Student: Which surface does this minibinder cover? Its target is a flagellar transcriptional activator family protein from Burkholderia, possibly just one domain.

Target sequence: MAEQDDIFGAIEALNLTYLGLVQQMLQIDREVAARELGISNRMAAWIIALTPDQIEELASRSEPLCDLREEVVPARA

Starting binder: SRVKSLVGFPLSPTFYVALPEVEKNGIRILMIIRIRRLSKRRFRVKLIQAFIDKGGRGHVEASYMDITASSAEEAARIVIRRVLN

Co-folded model of the target and the binder:
């Protein structure tokens, strides 16, 4: 159980780093970045709009966000 | 090391590695690696790079490598060493 704290901390750091990089890449070259990352246009728009506080909130999840398909973020409209 | 700060979960057949930003000749380079296991010892690595010039203009490129390795972590280390050297 104590060893699990290191794992959760690593997951949060990974989520923060990954999500931040994805947002930056989308800001630099949205069409290519979304295509190569496998992110829908709707998801890309949502990620681009995230504030730093929202990124921190998403990063605090106990599950990795490395696969940002539809199933990792809120359900479809 | 290079992998520990950027690992995805090793229990998944696919995971991502976010690399530290590097700067070369005034060009900033952001990198994400996606590693997919194809078989016991074969991995397909997708390298996604963003290049940002001195004027702040940039573009994104992707390339693929097929790696023979004993694990996803070993495959990541091989690619990271090739990319950073």
């Amino acid at each position: 159980m104590a060893e699990q704290d290191d794992i959760f901390g690593a997951i949060e750091a990974l989520n923060l780093t990954y999500l931040g990089l994805v947002q930056q890449m989308l800001q630099i070259d949205r069409e290519v970045a979304a295509r190569e990352l496998g992110i829908s246009n709707r998801m890309a728009a949502w990620i681009i709009a995230l504030t730093p506080d929202q990124i921190e909130e998403l990063a605090s999840r106990s599950e990795p966000l490395c696969d940002l398909r539809e199933e990792v973020v809120p359900a479809r409209a | 090391s290079r992998v520990k700060s950027l690992v995805g979960f090793p229990l998944s057949p696919t995971f991502y590695v976010a690399l530290p930003e590097v700067e070369k000749n005034g060009i900033r380079i952001l990198m994400i690696i996606r590693i997919r296991r194809l078989s016991k010892r074969r991995f397909r690595v997708k390298l996604i790079q963003a290049f940002i010039d001195k004027g702040g203009r940039g573009h994104v490129e992707a390339s693929y490598m097929d790696i023979t390795a004993s694990s996803a972590e070993e495959a990541a280390r091989i690619v990271i060493r090739r990319v950073l050297n």

Tutor: The binder lays its strands across a mostly helical surface, including the target's nonpolar Tyr18, Leu21, Met25, Ile28 and Leu37 and its acidic Glu36. Every structure and binding outcome we discuss comes from computation, not experiment. Each candidate is compared with the template, the best design so far.

Student: The binder's Leu30, on strand 3, rests against the target's Leu21 and Gln24. What does Leu30 to Trp do?

Tutor: It is predicted to be harmless, and the template stays. Trp also reaches the target's Ile28, but the binder shifts and its Val60 loses a backbone hydrogen bond to Asp29, perhaps cancelling the gain.

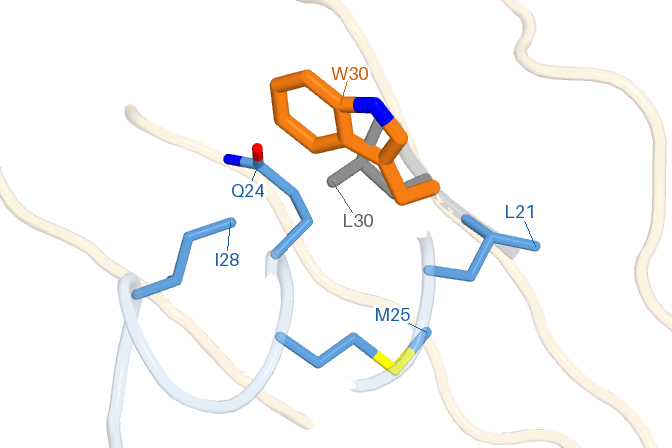
Leu30 to Trp beside Leu21, Gln24, Met25 and Ile28, with the old side chain gray, the new one orange and target residues blue. These views use one predicted model apiece and draw its polar contacts as dashes; only those that persist from model to model count as bonds in the text.

Student: And Ala62 to Ile, on strand 5, where alanine touches the target's Glu36?

Tutor: Computed binding goes down sharply. Ile still meets Glu36, but the binder's Val60 loses its hold on Ala33 and its hydrogen bond to Asp29. The branched side chain probably pushes the strand away.

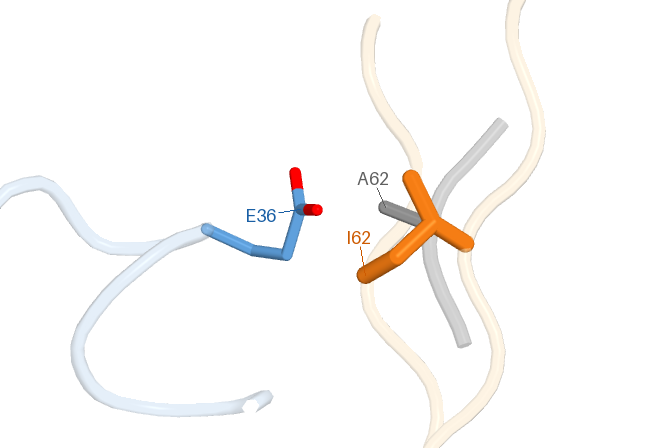
Ala62 to Ile beside the target's Glu36.

Student: Lys46, on strand 4, forms a salt bridge with the target's Glu36 and hydrogen-bonds to its backbone. What about Lys46 to Arg?

Tutor: Predicted affinity decreases. The binder moves, and Arg only grazes Glu36. The charge is unchanged, so lysine's reach and compact tip seem to matter.

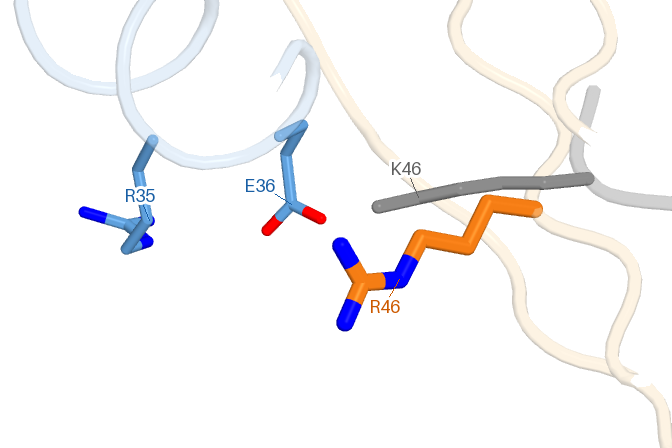
Lys46 to Arg near the target's Arg35 and Glu36.

Student: Suppose Lys46 to Asn comes with Val60 to Arg. That valine, on strand 5, contacts the target's Asp29, Val32 and Ala33.

Tutor: The pair is predicted to be very harmful, leaving no reliable binding arrangement. Asn cannot make the salt bridge, and Arg may crowd the valine's site. Either could be responsible.

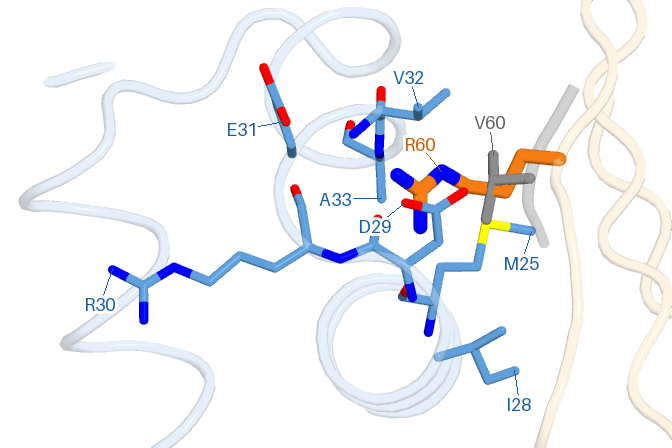
Val60 to Arg, overlaid on the template's pose, near the target's Asp29, Val32 and Ala33.

Student: How does Ala50 to Tyr fare? The alanine, on strand 4, lies against the target's Met25.

Tutor: Computed binding goes down steeply, and the binder has no convincing placement. There is probably too little room over Met25 for a ring.

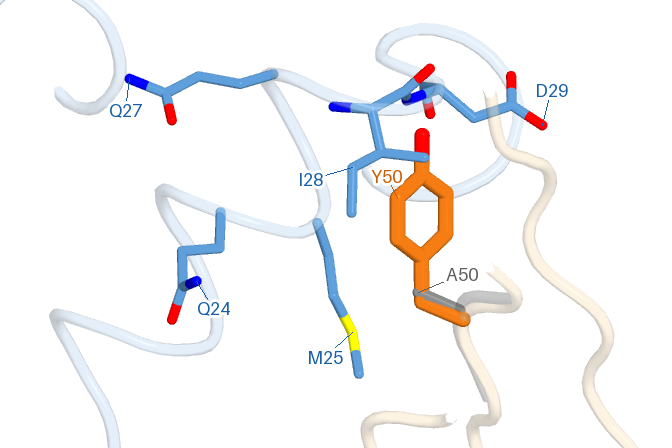
Ala50 to Tyr, overlaid on the template's pose, near the target's Met25 and Ile28.

Student: On the same strand, what about Phe51 to Tyr with Ile52 to Val? Phe51 has no steady partner, while Ile52 touches the target's Ile28.

Tutor: Predicted affinity increases, making this the template. Val keeps the Ile28 contact and Tyr brushes that residue. The binder resettles so that its Ala50 reaches Ile28 too, though its Val60 loses the Asp29 hydrogen bond. A shorter side chain may let the strand sit closer, but neither mutation can be credited alone.

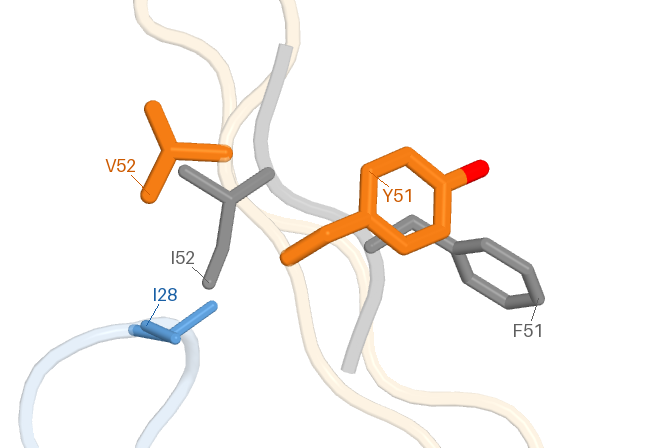
Ile52 to Val and Phe51 to Tyr beside the target's Ile28.

Student: What of Phe9 to Ile with Gly58 to Phe? Phe9, on strand 1, has no stable contact, and Gly58, on strand 5, skims the target's Ile28 and Asp29.

Tutor: Together they are predicted to be severely harmful, with no dependable docked structure. A ring replacing glycine so near the target could clash, although the other mutation may contribute.

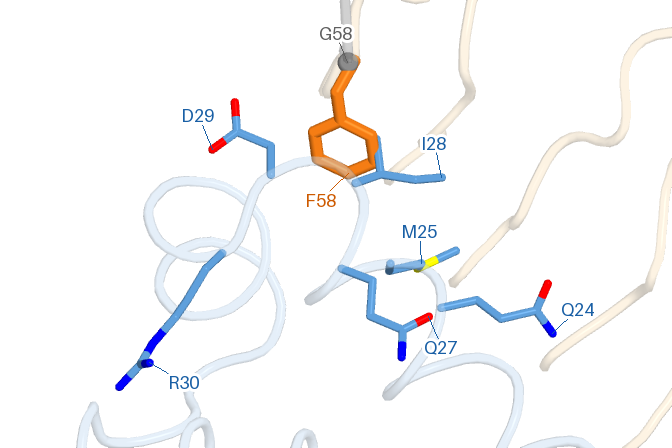
Gly58 to Phe, overlaid on the template's pose, near the target's Ile28 and Asp29.

Student: Val7, on strand 1, also lacks a steady target contact. Does Val7 to Leu matter?

Tutor: Computed binding goes down. The binder shifts and Leu finds no lasting partner, so the contacts leave the loss unexplained.

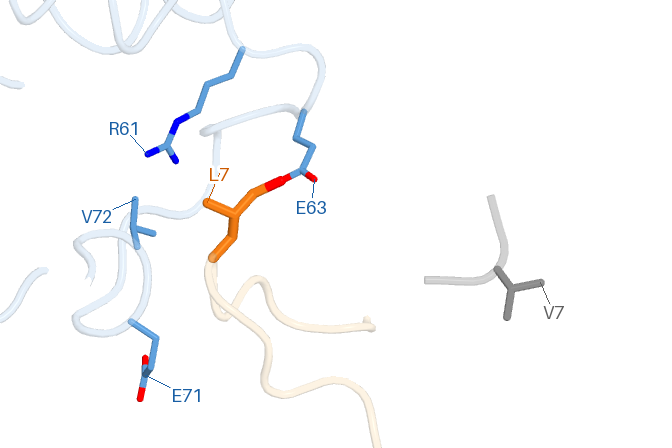
Val7 to Leu, with the old binder overlaid on the new pose, near the target's Arg61, Glu63, Glu71 and Val72.

Student: And Phe9 to Tyr alone, at that uncontacted strand 1 position?

Tutor: Predicted affinity holds about level. Tyr meets the target's Arg69 in a shifted pose, apparently to little benefit, and the template stays.

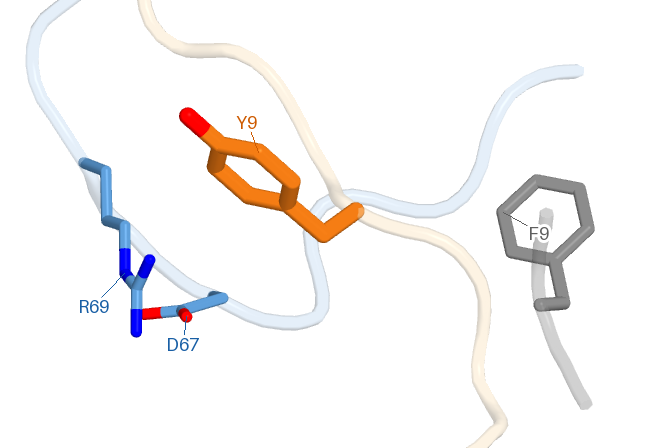
Phe9 to Tyr, with the old binder overlaid on the new pose, near the target's Asp67 and Arg69.

Student: Leu6, on that strand, touches the target's Glu3. What happens with Leu6 to Met?

Tutor: It is predicted to be harmless, but is not kept. Met has no regular contact, while the binder moves and its Ala18 meets the target's Thr17, possibly an even trade.

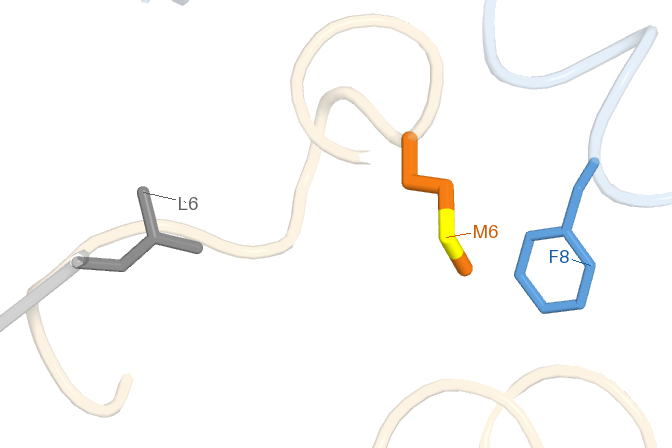
Leu6 to Met, with the old binder overlaid on the new pose, near the target's Phe8.

Student: What about Met31 to Leu, on strand 3? Methionine only grazes the target's Leu21 and Met25.

Tutor: Computed binding goes up, and this becomes the template. Leu touches just as lightly, but the pose changes: the binder's Val7 meets Leu14, and its Phe9 meets Ile11 and Leu14. Its Tyr16 loses a hydrogen bond to the Leu37 backbone, and its Ala50 leaves Ile28. The benefit looks indirect, perhaps from bringing strand 1 onto a nonpolar patch.

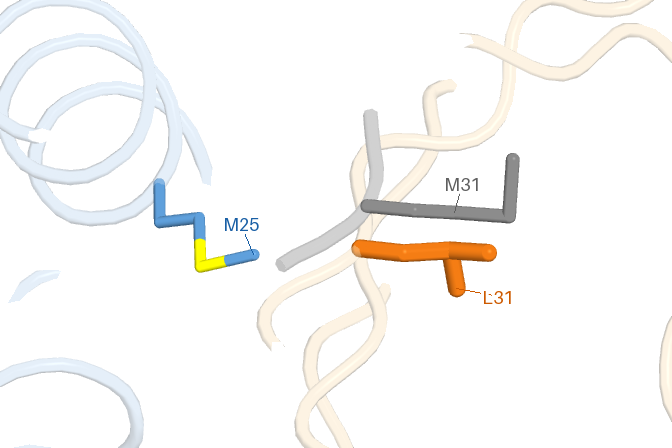
Met31 to Leu beside the target's Met25.

Student: Ile48, on strand 4, sits against the target's Met25, Glu36 and Leu37. How does Ile48 to Tyr do?

Tutor: Predicted affinity decreases greatly, and no trustworthy pose emerges. A long, rigid ring with a polar tip probably fits this site poorly.

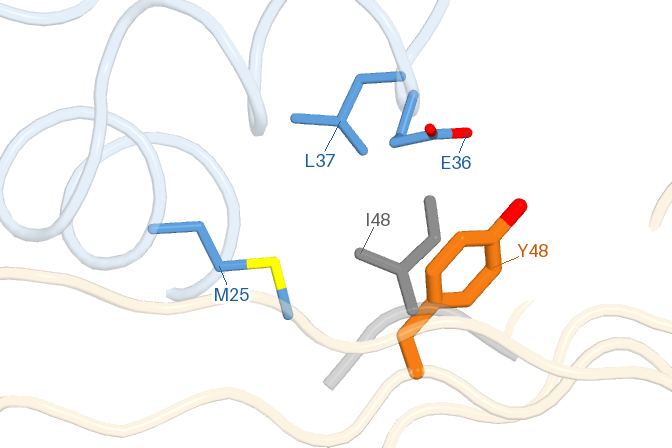
Ile48 to Tyr, overlaid on the template's pose, near the target's Met25, Glu36 and Leu37.

Student: Consider Leu11 to Tyr with Ala50 to Phe. Leu11, on strand 1, touches the target's Pro64, and Ala50 still touches Met25.

Tutor: That is predicted to be very harmful, with the binder's placement uncertain. The earlier tyrosine at 50 suggests crowding there again, but Tyr11 may share the blame.

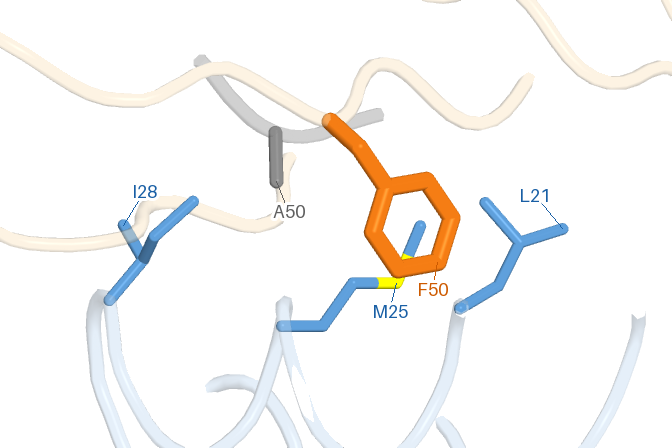
Ala50 to Phe, overlaid on the template's pose, near the target's Leu21, Met25 and Ile28.

Student: And Pro20 to Ala? This strand 2 proline makes no consistent target contact.

Tutor: The mutation is predicted to be helpful and joins the template. Ala lightly touches the target's Leu21, and the binder's Val7 gains Thr17. Removing proline restores a backbone NH and may relax the strand.

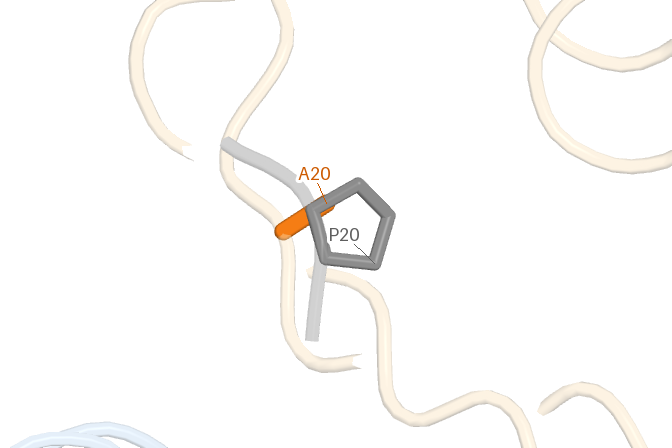
Pro20 to Ala, with no target residue close enough to be drawn.

Student: Arg28, on strand 3, hydrogen-bonds to the target's Gln24. What does Arg28 to Thr do?

Tutor: Computed binding hardly changes, so the template keeps Arg. Thr loses the bond, which suggests it contributes little, perhaps because water can replace it.

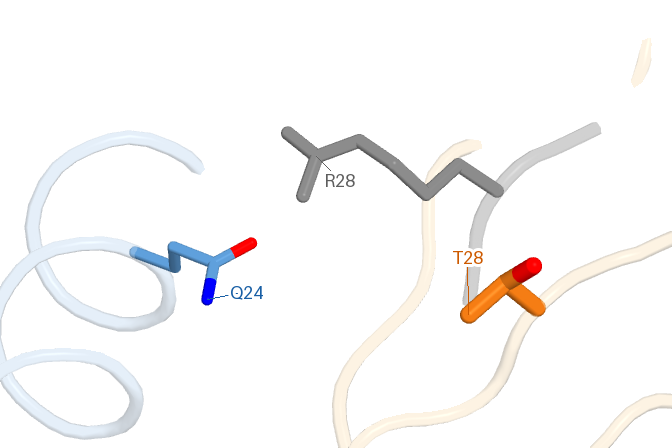
Arg28 to Thr near the target's Gln24.

Student: Leu11 now touches the target's Pro64 and Cys66. What about Leu11 to Asp?

Tutor: Predicted affinity decreases. Asp holds neither. The binder's Phe9 trades Ile11 and Leu14 for Cys66, and its Val7 leaves Thr17. A short, charged group seems unable to anchor the strand on this nonpolar loop.

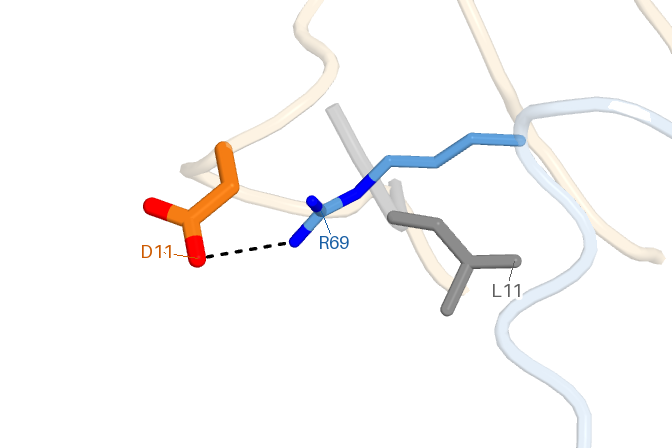
Leu11 to Asp, with the old binder overlaid on the new pose, near the target's Arg69.

Student: And Leu11 to Phe, against that same loop, with Gly58 to Val, where glycine skims the target's Ile28?

Tutor: Computed binding goes down a long way, with no credible pose. Either larger side chain could crowd the interface; the pairing cannot tell us which.

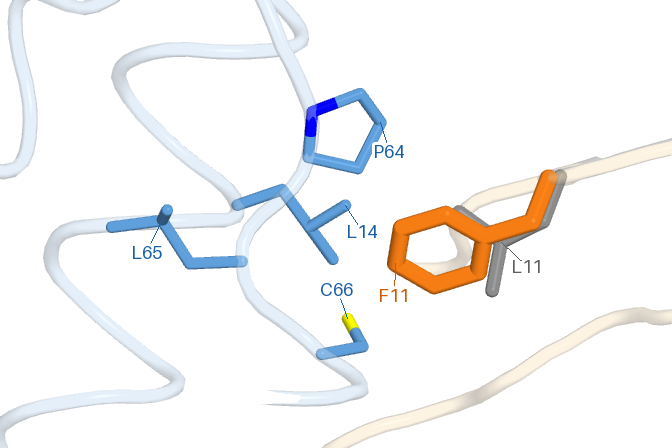
Leu11 to Phe, overlaid on the template's pose, near the target's Leu14, Pro64, Leu65 and Cys66.

Student: What about Leu30 to Phe with Ile48 to His? Leu30 touches the target's Leu21 and Gln24, and Ile48 its Met25, Glu36 and Leu37.

Tutor: The combination is predicted to be harmful. Phe adds Ile28. His loses Leu37 and hydrogen-bonds to the Glu36 backbone, which the binder's Lys46 no longer does. The binder's Arg28 also releases Gln24, and its Ile32 leaves Leu21. Since Trp was tolerated at 30, His is the likelier cause, though this is unproven.

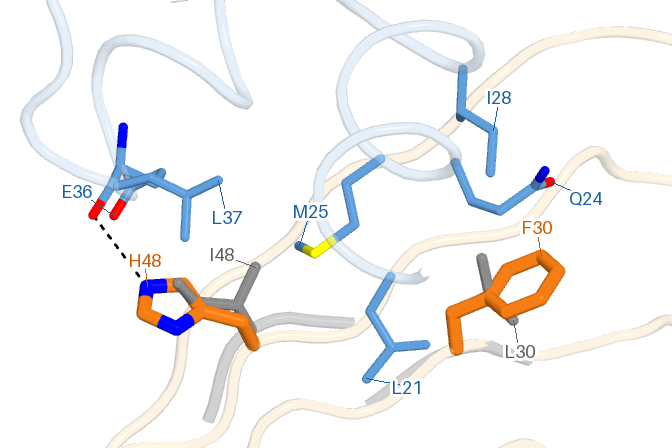
Leu30 to Phe and Ile48 to His near the target's Leu21, Gln24, Met25, Ile28, Glu36 and Leu37.

Student: Tyr51 brushes the target's Ile28. How does Tyr51 to Lys fare?

Tutor: Predicted affinity stays much the same, as does the template. Lys makes no steady contact, while the binder's Val60 swaps Ile28 for Met25 and regains the Asp29 hydrogen bond. The ring at 51 appears dispensable.

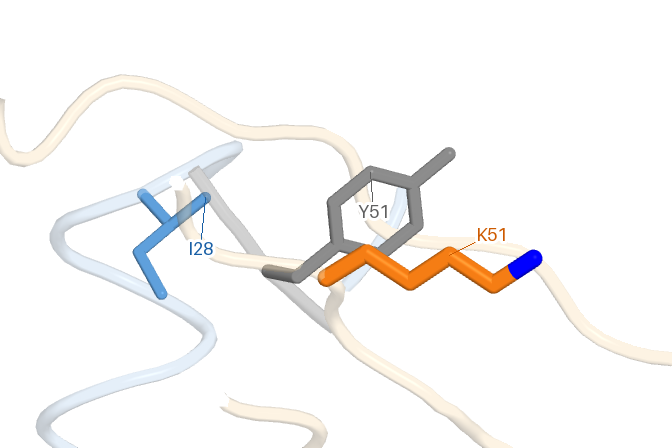
Tyr51 to Lys near the target's Ile28.

Student: Which design is best overall?

Tutor: The one carrying Pro20 to Ala, Met31 to Leu, Phe51 to Tyr and Ile52 to Val. Its interface is confidently modelled, and its computed binding is far above that of the starting binder.

Final binder: SRVKSLVGFPLSPTFYVALAEVEKNGIRILLIIRIRRLSKRRFRVKLIQAYVDKGGRGHVEASYMDITASSAEEAARIVIRRVLN

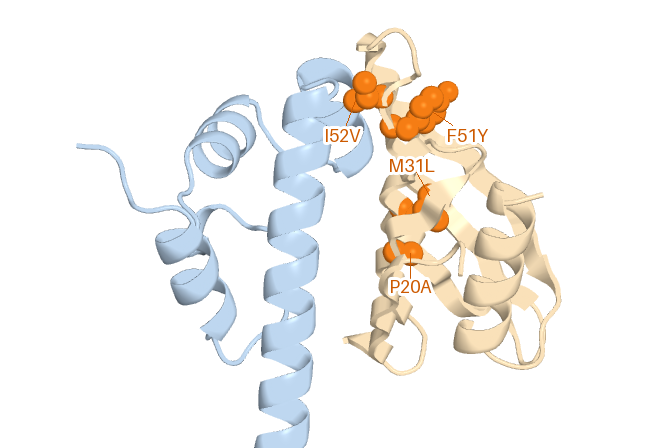
The whole final complex, with the target pale blue, the binder pale orange and side chains that differ from the start as orange spheres.

Student: So what does this target want from a binder?

Tutor: The predictions favor modest nonpolar side chains over its helices. The binder's Leu19, Leu30 and Ile32 cover the region around Tyr18 and Leu21, while its Ile48, Ala50, Val52 and Val60 cover the patch from Met25 to Leu37. On strand 1, Val7 and Phe9 lie over the target's Leu14, and Leu11 meets Pro64 and Cys66. For charge, the predictions favor lysine at binder position 46 against Glu36; the binder's Arg34 also pairs with Asp67, though no candidate tests that.

They favor keeping binder positions 50 and 62 small, and avoiding Tyr at 48, Arg at 46, Asp at 11 and Leu at 7. Added bulk at 11, 58 or 60 is suspect, but appears only in paired mutations. Positions 28, 30 and 51 look more forgiving. Small changes at the margins of the interface, as at 20 and 31, are favored over large rings in its middle.